Interviewer: The target is Protein L from Finegoldia magna: MNIKFAGKEKTPEEPKEEVTIKVNLIFADGKIQTAEFKGTFEEATAEAYRYADLLAKVNGEWTADLEDGGNCMNIKFAGK

The starting antibody Fv, numbered sequentially along each chain, is: VH: QVQLVQSGAEVKKPGSSVKVSCKASGYTFTDYFISWVRQAPGQGLEYLGYIVALLDIANYNEKFKGRVTITADKSTSTAYMELSSLRSEDTAVYYCARGGSLYEPSSGPAVWGQGTMVTVSS VL: DVVMTQSPLSLPVTLGQPASISCRSSQSPNRYSFFNFRNWFQQRPGQSPRRLIYKDSRRSSGVPDRFSGSGSGTDFTLKISRVEAEDVGVYYCMQSTRYQDTFGQGTKLEIK

Backbone model:
Amino acid sequence: MNIKFAGKEKTPEEPKEEVTIKVNLIFADGKIQTAEFKGTFEEATAEAYRYADLLAKVNGEWTADLEDGGNCMNIKFAGK
Amino acid sequence: QVQLVQSGAEVKKPGSSVKVSCKASGYTFTDYFISWVRQAPGQGLEYLGYIVALLDIANYNEKFKGRVTITADKSTSTAYMELSSLRSEDTAVYYCARGGSLYEPSSGPAVWGQGTMVTVSS
Amino acid sequence: DVVMTQSPLSLPVTLGQPASISCRSSQSPNRYSFFNFRNWFQQRPGQSPRRLIYKDSRRSSGVPDRFSGSGSGTDFTLKISRVEAEDVGVYYCMQSTRYQDTFGQGTKLEIK
């Protein structure tokens, strides 16, 4: 699985605002579950990815796409 | 107040199995992971695995896959760890710990049980 | 197979002096190279482990601000700015990967 974020360790001037990322978890059978994750952008996306990894055990590998300037994320599971 | 209370110490013979319980209280049991960690006498911490009770999904340390089974009973807010085919090197204190929540899964285990000593001897 | 290497394994420190414990992972802690699922635990003699730091640098509730964590790449560090007598114990790093958590071997901190 490949998820590409252009990550670099950032200096203190980096934004530290709390955001909420709305996540659509899209399963192979077409079912959709929604969730929200909060924190800095980096923290909230990491929480969403960790949650998807937990689900991958049963639902297969996943990919993620960010939309709405990073405020919304679609995580699609391949199924088993 | 958040608590994890484990079952009492056990003495087991090689080749048998042990099942340790971990009763949770003071929080919504299904909102959090329960992790299992052991520590042999004088040794470091060794991760066994975890369960997400809400989703009935368990994951295991590859080293123990096949010998360890982690389960949960939502009606009693109790997690269980069963280790089979016991050997003397399985002598250890076994801990349960409350890991991250489903809303913040990346947090490591913050609340720990008191530990259960399992002694394997002939 | 993730291997976590702590150093030092034994750390005698004079009261009031700083202490530093490092941990190196054989692999990135997660597959999102800029997000780290790394923790530090303290185990006092005869007690269950106590989480000090999670997500590289966040202190757990009740943990004094003289404890701090940081990390970069596969290396991460716990610092104690001024060691106190109550800090005696064994310190463990932990890294989460997709399917498992891995602990370092432990660092025994003692007052010399």

Designer: All structures and binding effects discussed here are computed, not measured.

Interviewer: What happens with VL K55H and R98Y?

Designer: Predicted binding is weaker, so the starting design remains the incumbent. VL Lys55 forms a salt bridge with target Glu47, and VL Arg98 with target Asp53 and Glu61. Removing those positive charges plausibly hurts, though the mutant cannot be placed reliably.

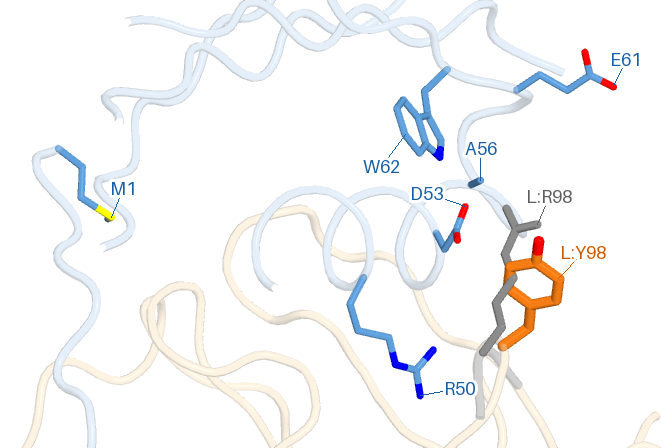
VL R98Y, old side chain gray and new orange, with target Asp53 and Glu61 in blue. The close-ups each come from a single predicted structure, whose polar contacts are dashed; some don't hold up in repeat predictions, and the text doesn't count them.

Interviewer: And VH N59E with S106L?

Designer: The pair is predicted to be advantageous and is kept. VH Glu59 adds a salt bridge to target Lys57. VH Leu106, in CDR-H3, loses serine's side-chain hydrogen bond to target Glu47 but keeps the backbone one, and lies against the target's helical Ala46, Glu47 and Arg50. Either could help, and the pose also shifts.

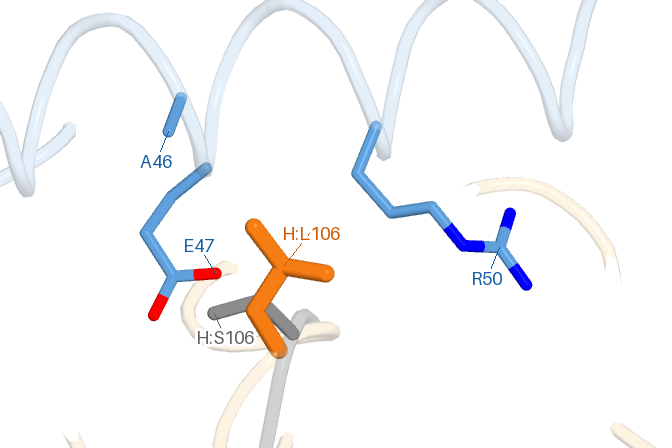
VH S106L with target Ala46, Glu47 and Arg50.

Interviewer: What about VH Y50T and E104N with VL F34W?

Designer: Predicted binding is much weaker, with no dependable pose. In the incumbent, VL Phe34 touches target Phe5 and Tyr49, while VH Glu104 grazes target Glu47. Tryptophan may fit poorly, or the VH Tyr50 ring may be missed.

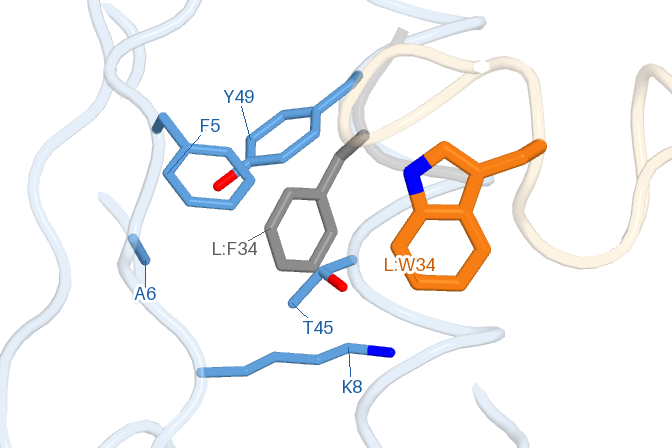
VL F34W overlaid on the incumbent's pose, near target Phe5 and Tyr49.

Interviewer: How does VH F33E fare with VL F35Q and F37H?

Designer: It is predicted to be very damaging, and its placement is uncertain. Three phenylalanines turn polar, including the CDR-L1 pair covering target Glu42, Glu43 and Ala46. Lost nonpolar packing is a likely cause.

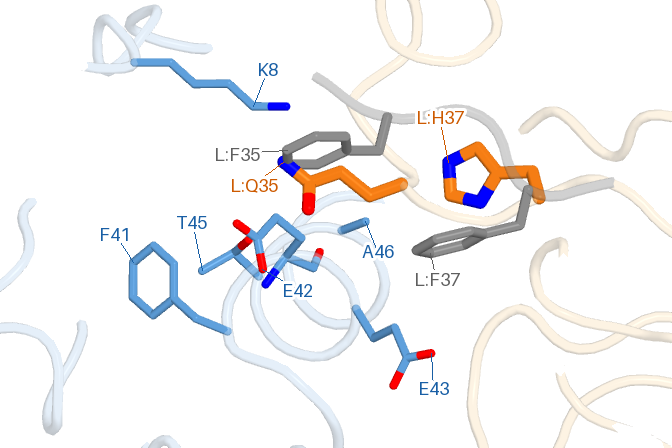
VL F35Q and F37H overlaid on the incumbent's pose, near target Glu42, Glu43 and Ala46.

Interviewer: And VH L55M and P105D with VL R98Q?

Designer: They are predicted to be tolerated, but the incumbent stays. In a shifted pose, VH Met55 adds target Tyr51 to its contacts. However, VH Asp105 puts negative charge beside target Glu47, and VL Gln98 loses the bridge to target Asp53. Gains and losses may cancel.

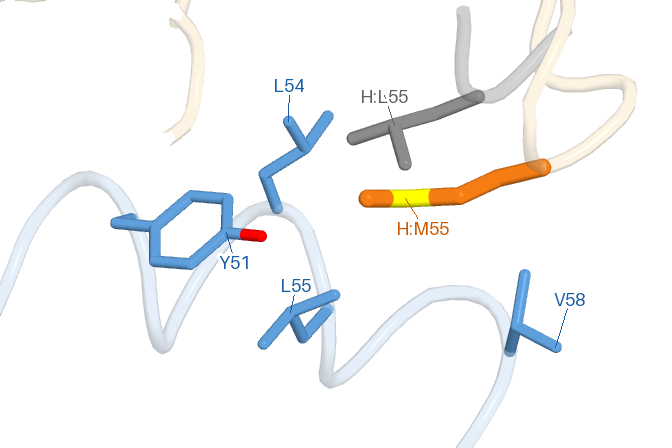
VH L55M with target Tyr51, Leu54 and Leu55.

Interviewer: What do VH E104L and L106E do?

Designer: They make predicted binding far weaker. No reliable pose emerges, but glutamate at VH 106 would replace leucine's packing with a charge that target Glu47 could repel.

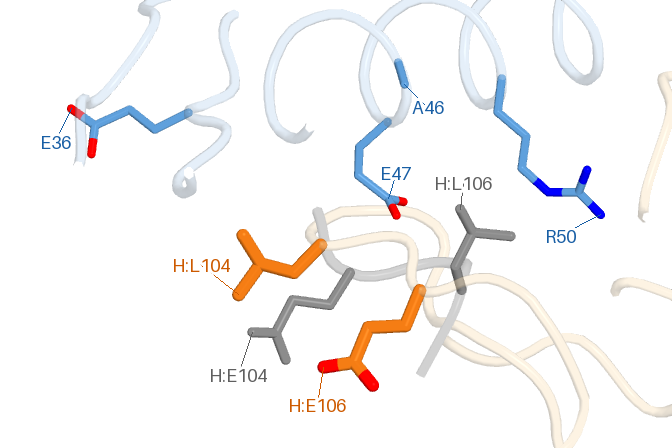
VH L106E and E104L with target Ala46, Glu47 and Arg50.

Interviewer: How about VH I57K with VL S57Q?

Designer: This mutant is predicted to be severely damaging, and its geometry is unresolved. VH Ile57 rests on target Leu54 and Lys57, where lysine could bring repulsion. VL Ser57 has no stable contact in the incumbent, making it the lesser suspect.

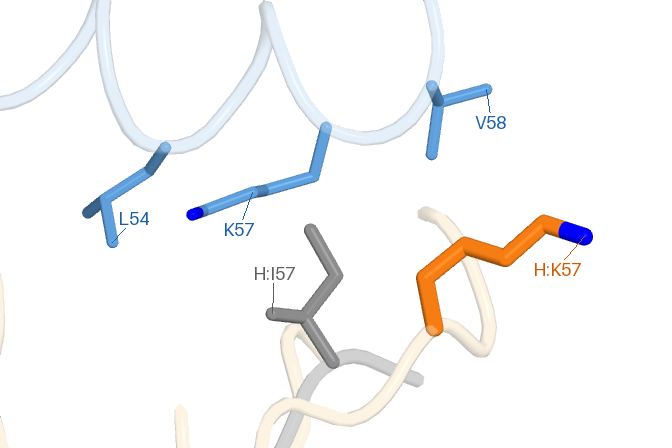
VH I57K with target Leu54, Lys57 and Val58.

Interviewer: And VH E59N with P105L?

Designer: Predicted binding is stronger, and this becomes the incumbent. Restoring VH Asn59 gives up the bridge to target Lys57, so that bridge appears dispensable. As the pose shifts, VH Leu105 gains packing against target Tyr51 and a backbone hydrogen bond to target Glu47. Unlike proline, leucine has a backbone NH to donate, which may contribute.

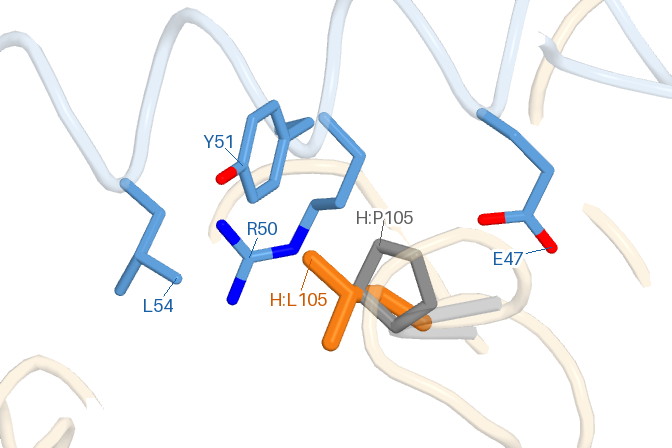
VH P105L with target Glu47, Arg50 and Tyr51.

Interviewer: What comes of VH Y103T and E104R?

Designer: The pair is predicted to be damaging. The smaller VH Thr103 retains target Phe37 but loses target Ala35 and Tyr51. VH Arg104, like the glutamate, only brushes target Glu47, forming no salt bridge. Either substitution could be responsible.

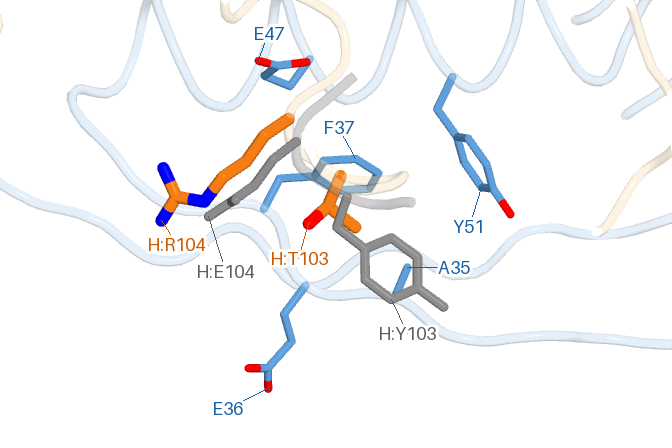
VH Y103T and E104R with target Phe37, Glu47 and Tyr51.

Interviewer: Suppose VH Y103T comes with VL D101E?

Designer: Predicted binding is about unchanged, and neither is kept. Threonine sheds the same contacts, while the longer VL Glu101 reaches target Arg50 for a salt bridge. Either that compensates, or threonine costs little.

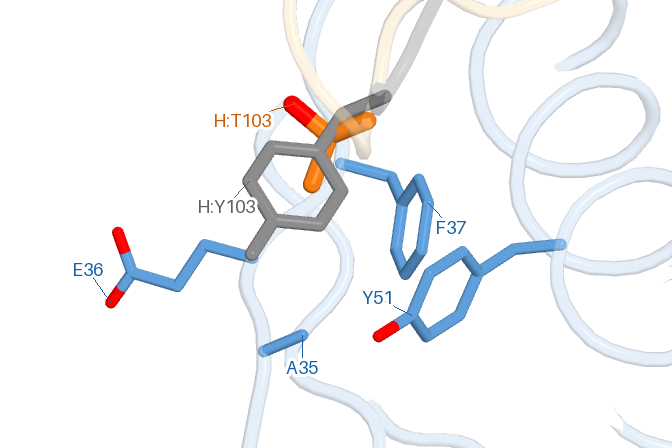
VH Y103T with target Ala35, Phe37 and Tyr51.

Interviewer: And VH E104S with L106I?

Designer: Predicted binding is weaker. VH Ser104 gains a hydrogen bond to target Glu47, and VH Ile106 preserves leucine's contacts, so local contacts do not explain it. The cost may lie elsewhere, as VH Tyr50 loses its hydrogen bond to target Arg50.

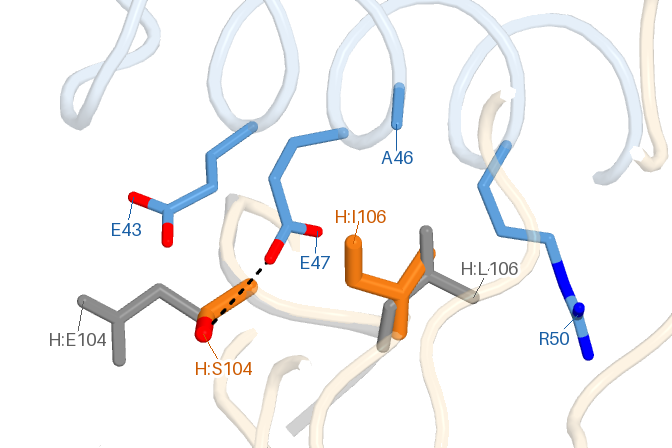
VH L106I and E104S with target Ala46, Glu47 and Arg50.

Interviewer: What about VH L106A with VL R58N?

Designer: That is predicted to be highly damaging, leaving no trustworthy pose. Alanine removes most of leucine's packing surface, and neutral asparagine cannot reproduce the salt bridges from VL Arg58 to target Glu18 and Glu43. Both losses may matter.

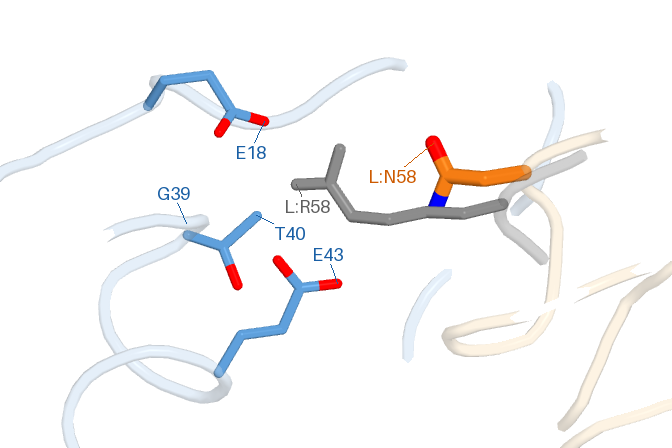
VL R58N overlaid on the incumbent's pose, near target Glu18 and Glu43.

Interviewer: How do VH A58T and Y103T fare with VL Y99D?

Designer: Together they are predicted to be advantageous, and all three carry forward. Their own contacts do not show why: VH 58 still skims target Lys57, VH Thr103 keeps only target Phe37, and VL 99 has no lasting contact before or after. The benefit may be indirect, since VH Leu102 now meets target Tyr51 and VH Leu105 reaches target Leu54.

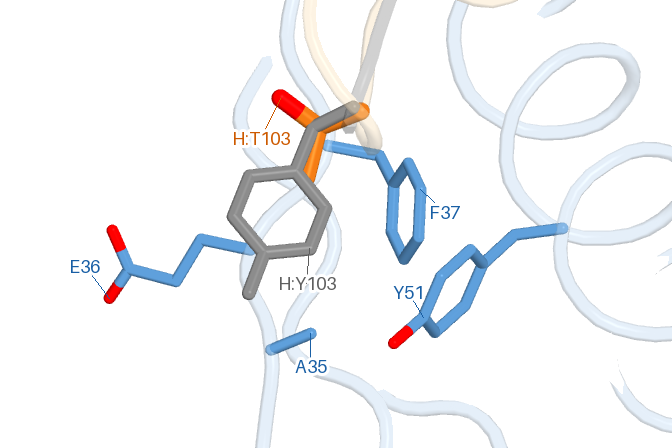
VH Y103T beside target Ala35, Glu36, Phe37 and Tyr51.

Interviewer: And VL K55Y with D56N?

Designer: Predicted binding is stronger, giving a new incumbent. In CDR-L2, VL Tyr55 still lies against target Glu43 and Glu47, exchanging lysine's salt bridge to the latter for a hydrogen bond. A ring with a polar tip may suit that surface. VL 56 makes no steady contact either way, but losing its negative charge near an acidic patch could also help.

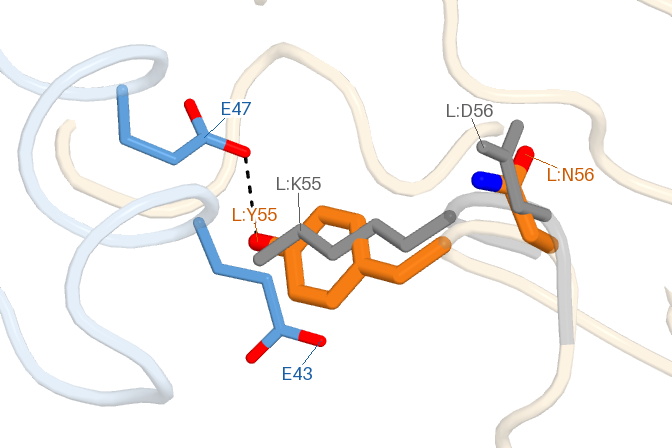
VL K55Y and D56N with target Glu43 and Glu47.

Interviewer: What happens with VH Y50R and L102Q?

Designer: Predicted binding is much weaker. VH Tyr50 hydrogen-bonds to target Arg50 and touches target Leu54; arginine loses both and sets two positive charges together. That seems the likelier cause, since VH Gln102 still contacts target Tyr51.

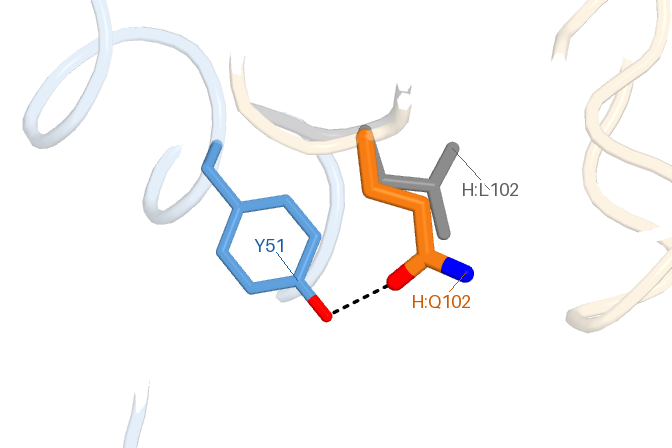
VH L102Q with target Tyr51.

Interviewer: How about VL F34Y and Y55N?

Designer: They are predicted to be damaging. VL Tyr34 packs more widely and hydrogen-bonds to target Asp53, but VL Arg98 loses its bridge to that residue. VL Asn55 hydrogen-bonds to target Glu43, giving up the ring's packing and its bond to target Glu47. The losses apparently outweigh the gains.

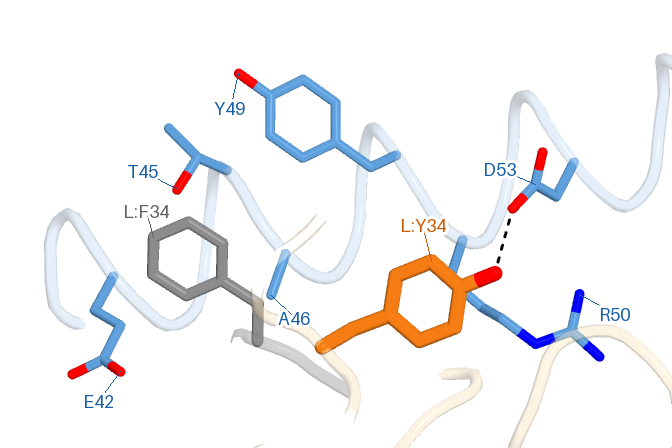
VL F34Y with target Tyr49, Arg50 and Asp53.

Interviewer: And VH I57L and L105K with VL R58Q?

Designer: Predicted binding is far weaker, and the mutant has no convincing placement. Possible causes are reshaped packing against target Leu54, Lys57 and Val58, a lysine beside target Arg50, and removal of the bridges to target Glu18 and Glu43.

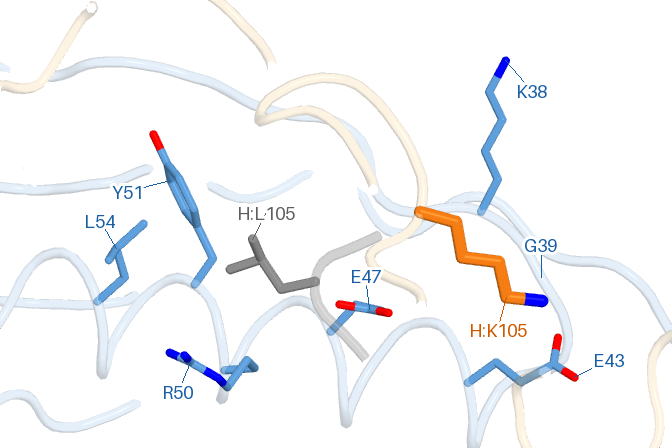
VH L105K overlaid on the incumbent's pose, near target Arg50, Tyr51 and Leu54.

Interviewer: What do VH E104R and L106S do?

Designer: The pair is predicted to be damaging. VH Ser106 trades leucine's packing for side-chain hydrogen bonds to target Glu47 and Arg50, perhaps a poor exchange. VH Arg104 stays peripheral, and VH Tyr50 loses its bond to target Arg50.

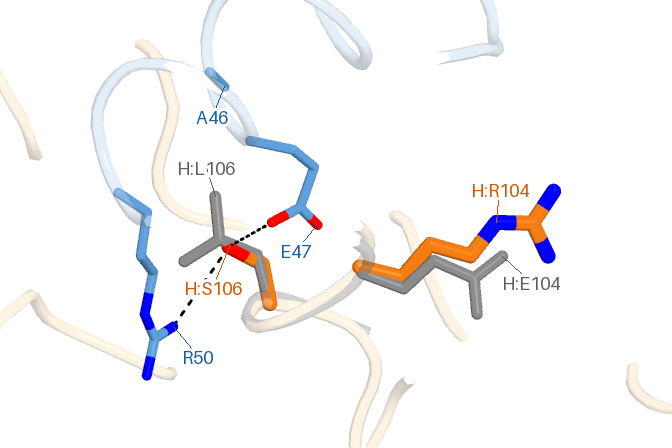
VH L106S and E104R with target Ala46, Glu47 and Arg50.

Interviewer: Which design is best overall?

Designer: The incumbent carrying VH A58T, Y103T, P105L and S106L with VL K55Y, D56N and Y99D. Its predicted binding is far stronger than the starting design's, and its interface is modelled with confidence.

Its sequence is: VH: QVQLVQSGAEVKKPGSSVKVSCKASGYTFTDYFISWVRQAPGQGLEYLGYIVALLDITNYNEKFKGRVTITADKSTSTAYMELSSLRSEDTAVYYCARGGSLTELLSGPAVWGQGTMVTVSS VL: DVVMTQSPLSLPVTLGQPASISCRSSQSPNRYSFFNFRNWFQQRPGQSPRRLIYYNSRRSSGVPDRFSGSGSGTDFTLKISRVEAEDVGVYYCMQSTRDQDTFGQGTKLEIK

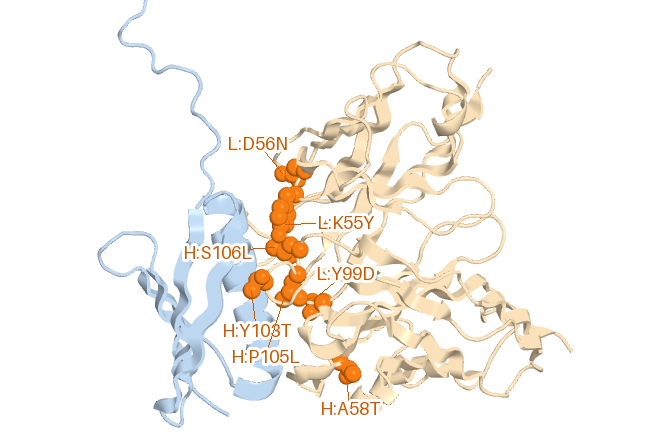
The final complex, target pale blue and binder pale orange, with side chains that differ from the start as orange spheres.

Interviewer: What does this target want from a binder?

Designer: The predictions favor nonpolar packing along the target helix from Ala46 to Val58: leucines at VH 102, 105 and 106, isoleucine at VH 57, and phenylalanines in CDR-L1. They also favor hydrogen bonds to target Glu47 from VL Tyr55 and the CDR-H3 backbone, and to target Arg50 from VH Tyr50. Arginines suit the acidic sites, VL 58 facing target Glu18 and Glu43, and VL 98 facing target Asp53.

They generally argue against shrinking the packing residues or making them polar, removing VL Arg58, or placing positive charge beside target Arg50 or Lys57. Every mutant replacing VH Glu104 also has weaker predicted binding, despite that residue's marginal contact. Because the substitutions come in groups, each single-position preference remains an inference.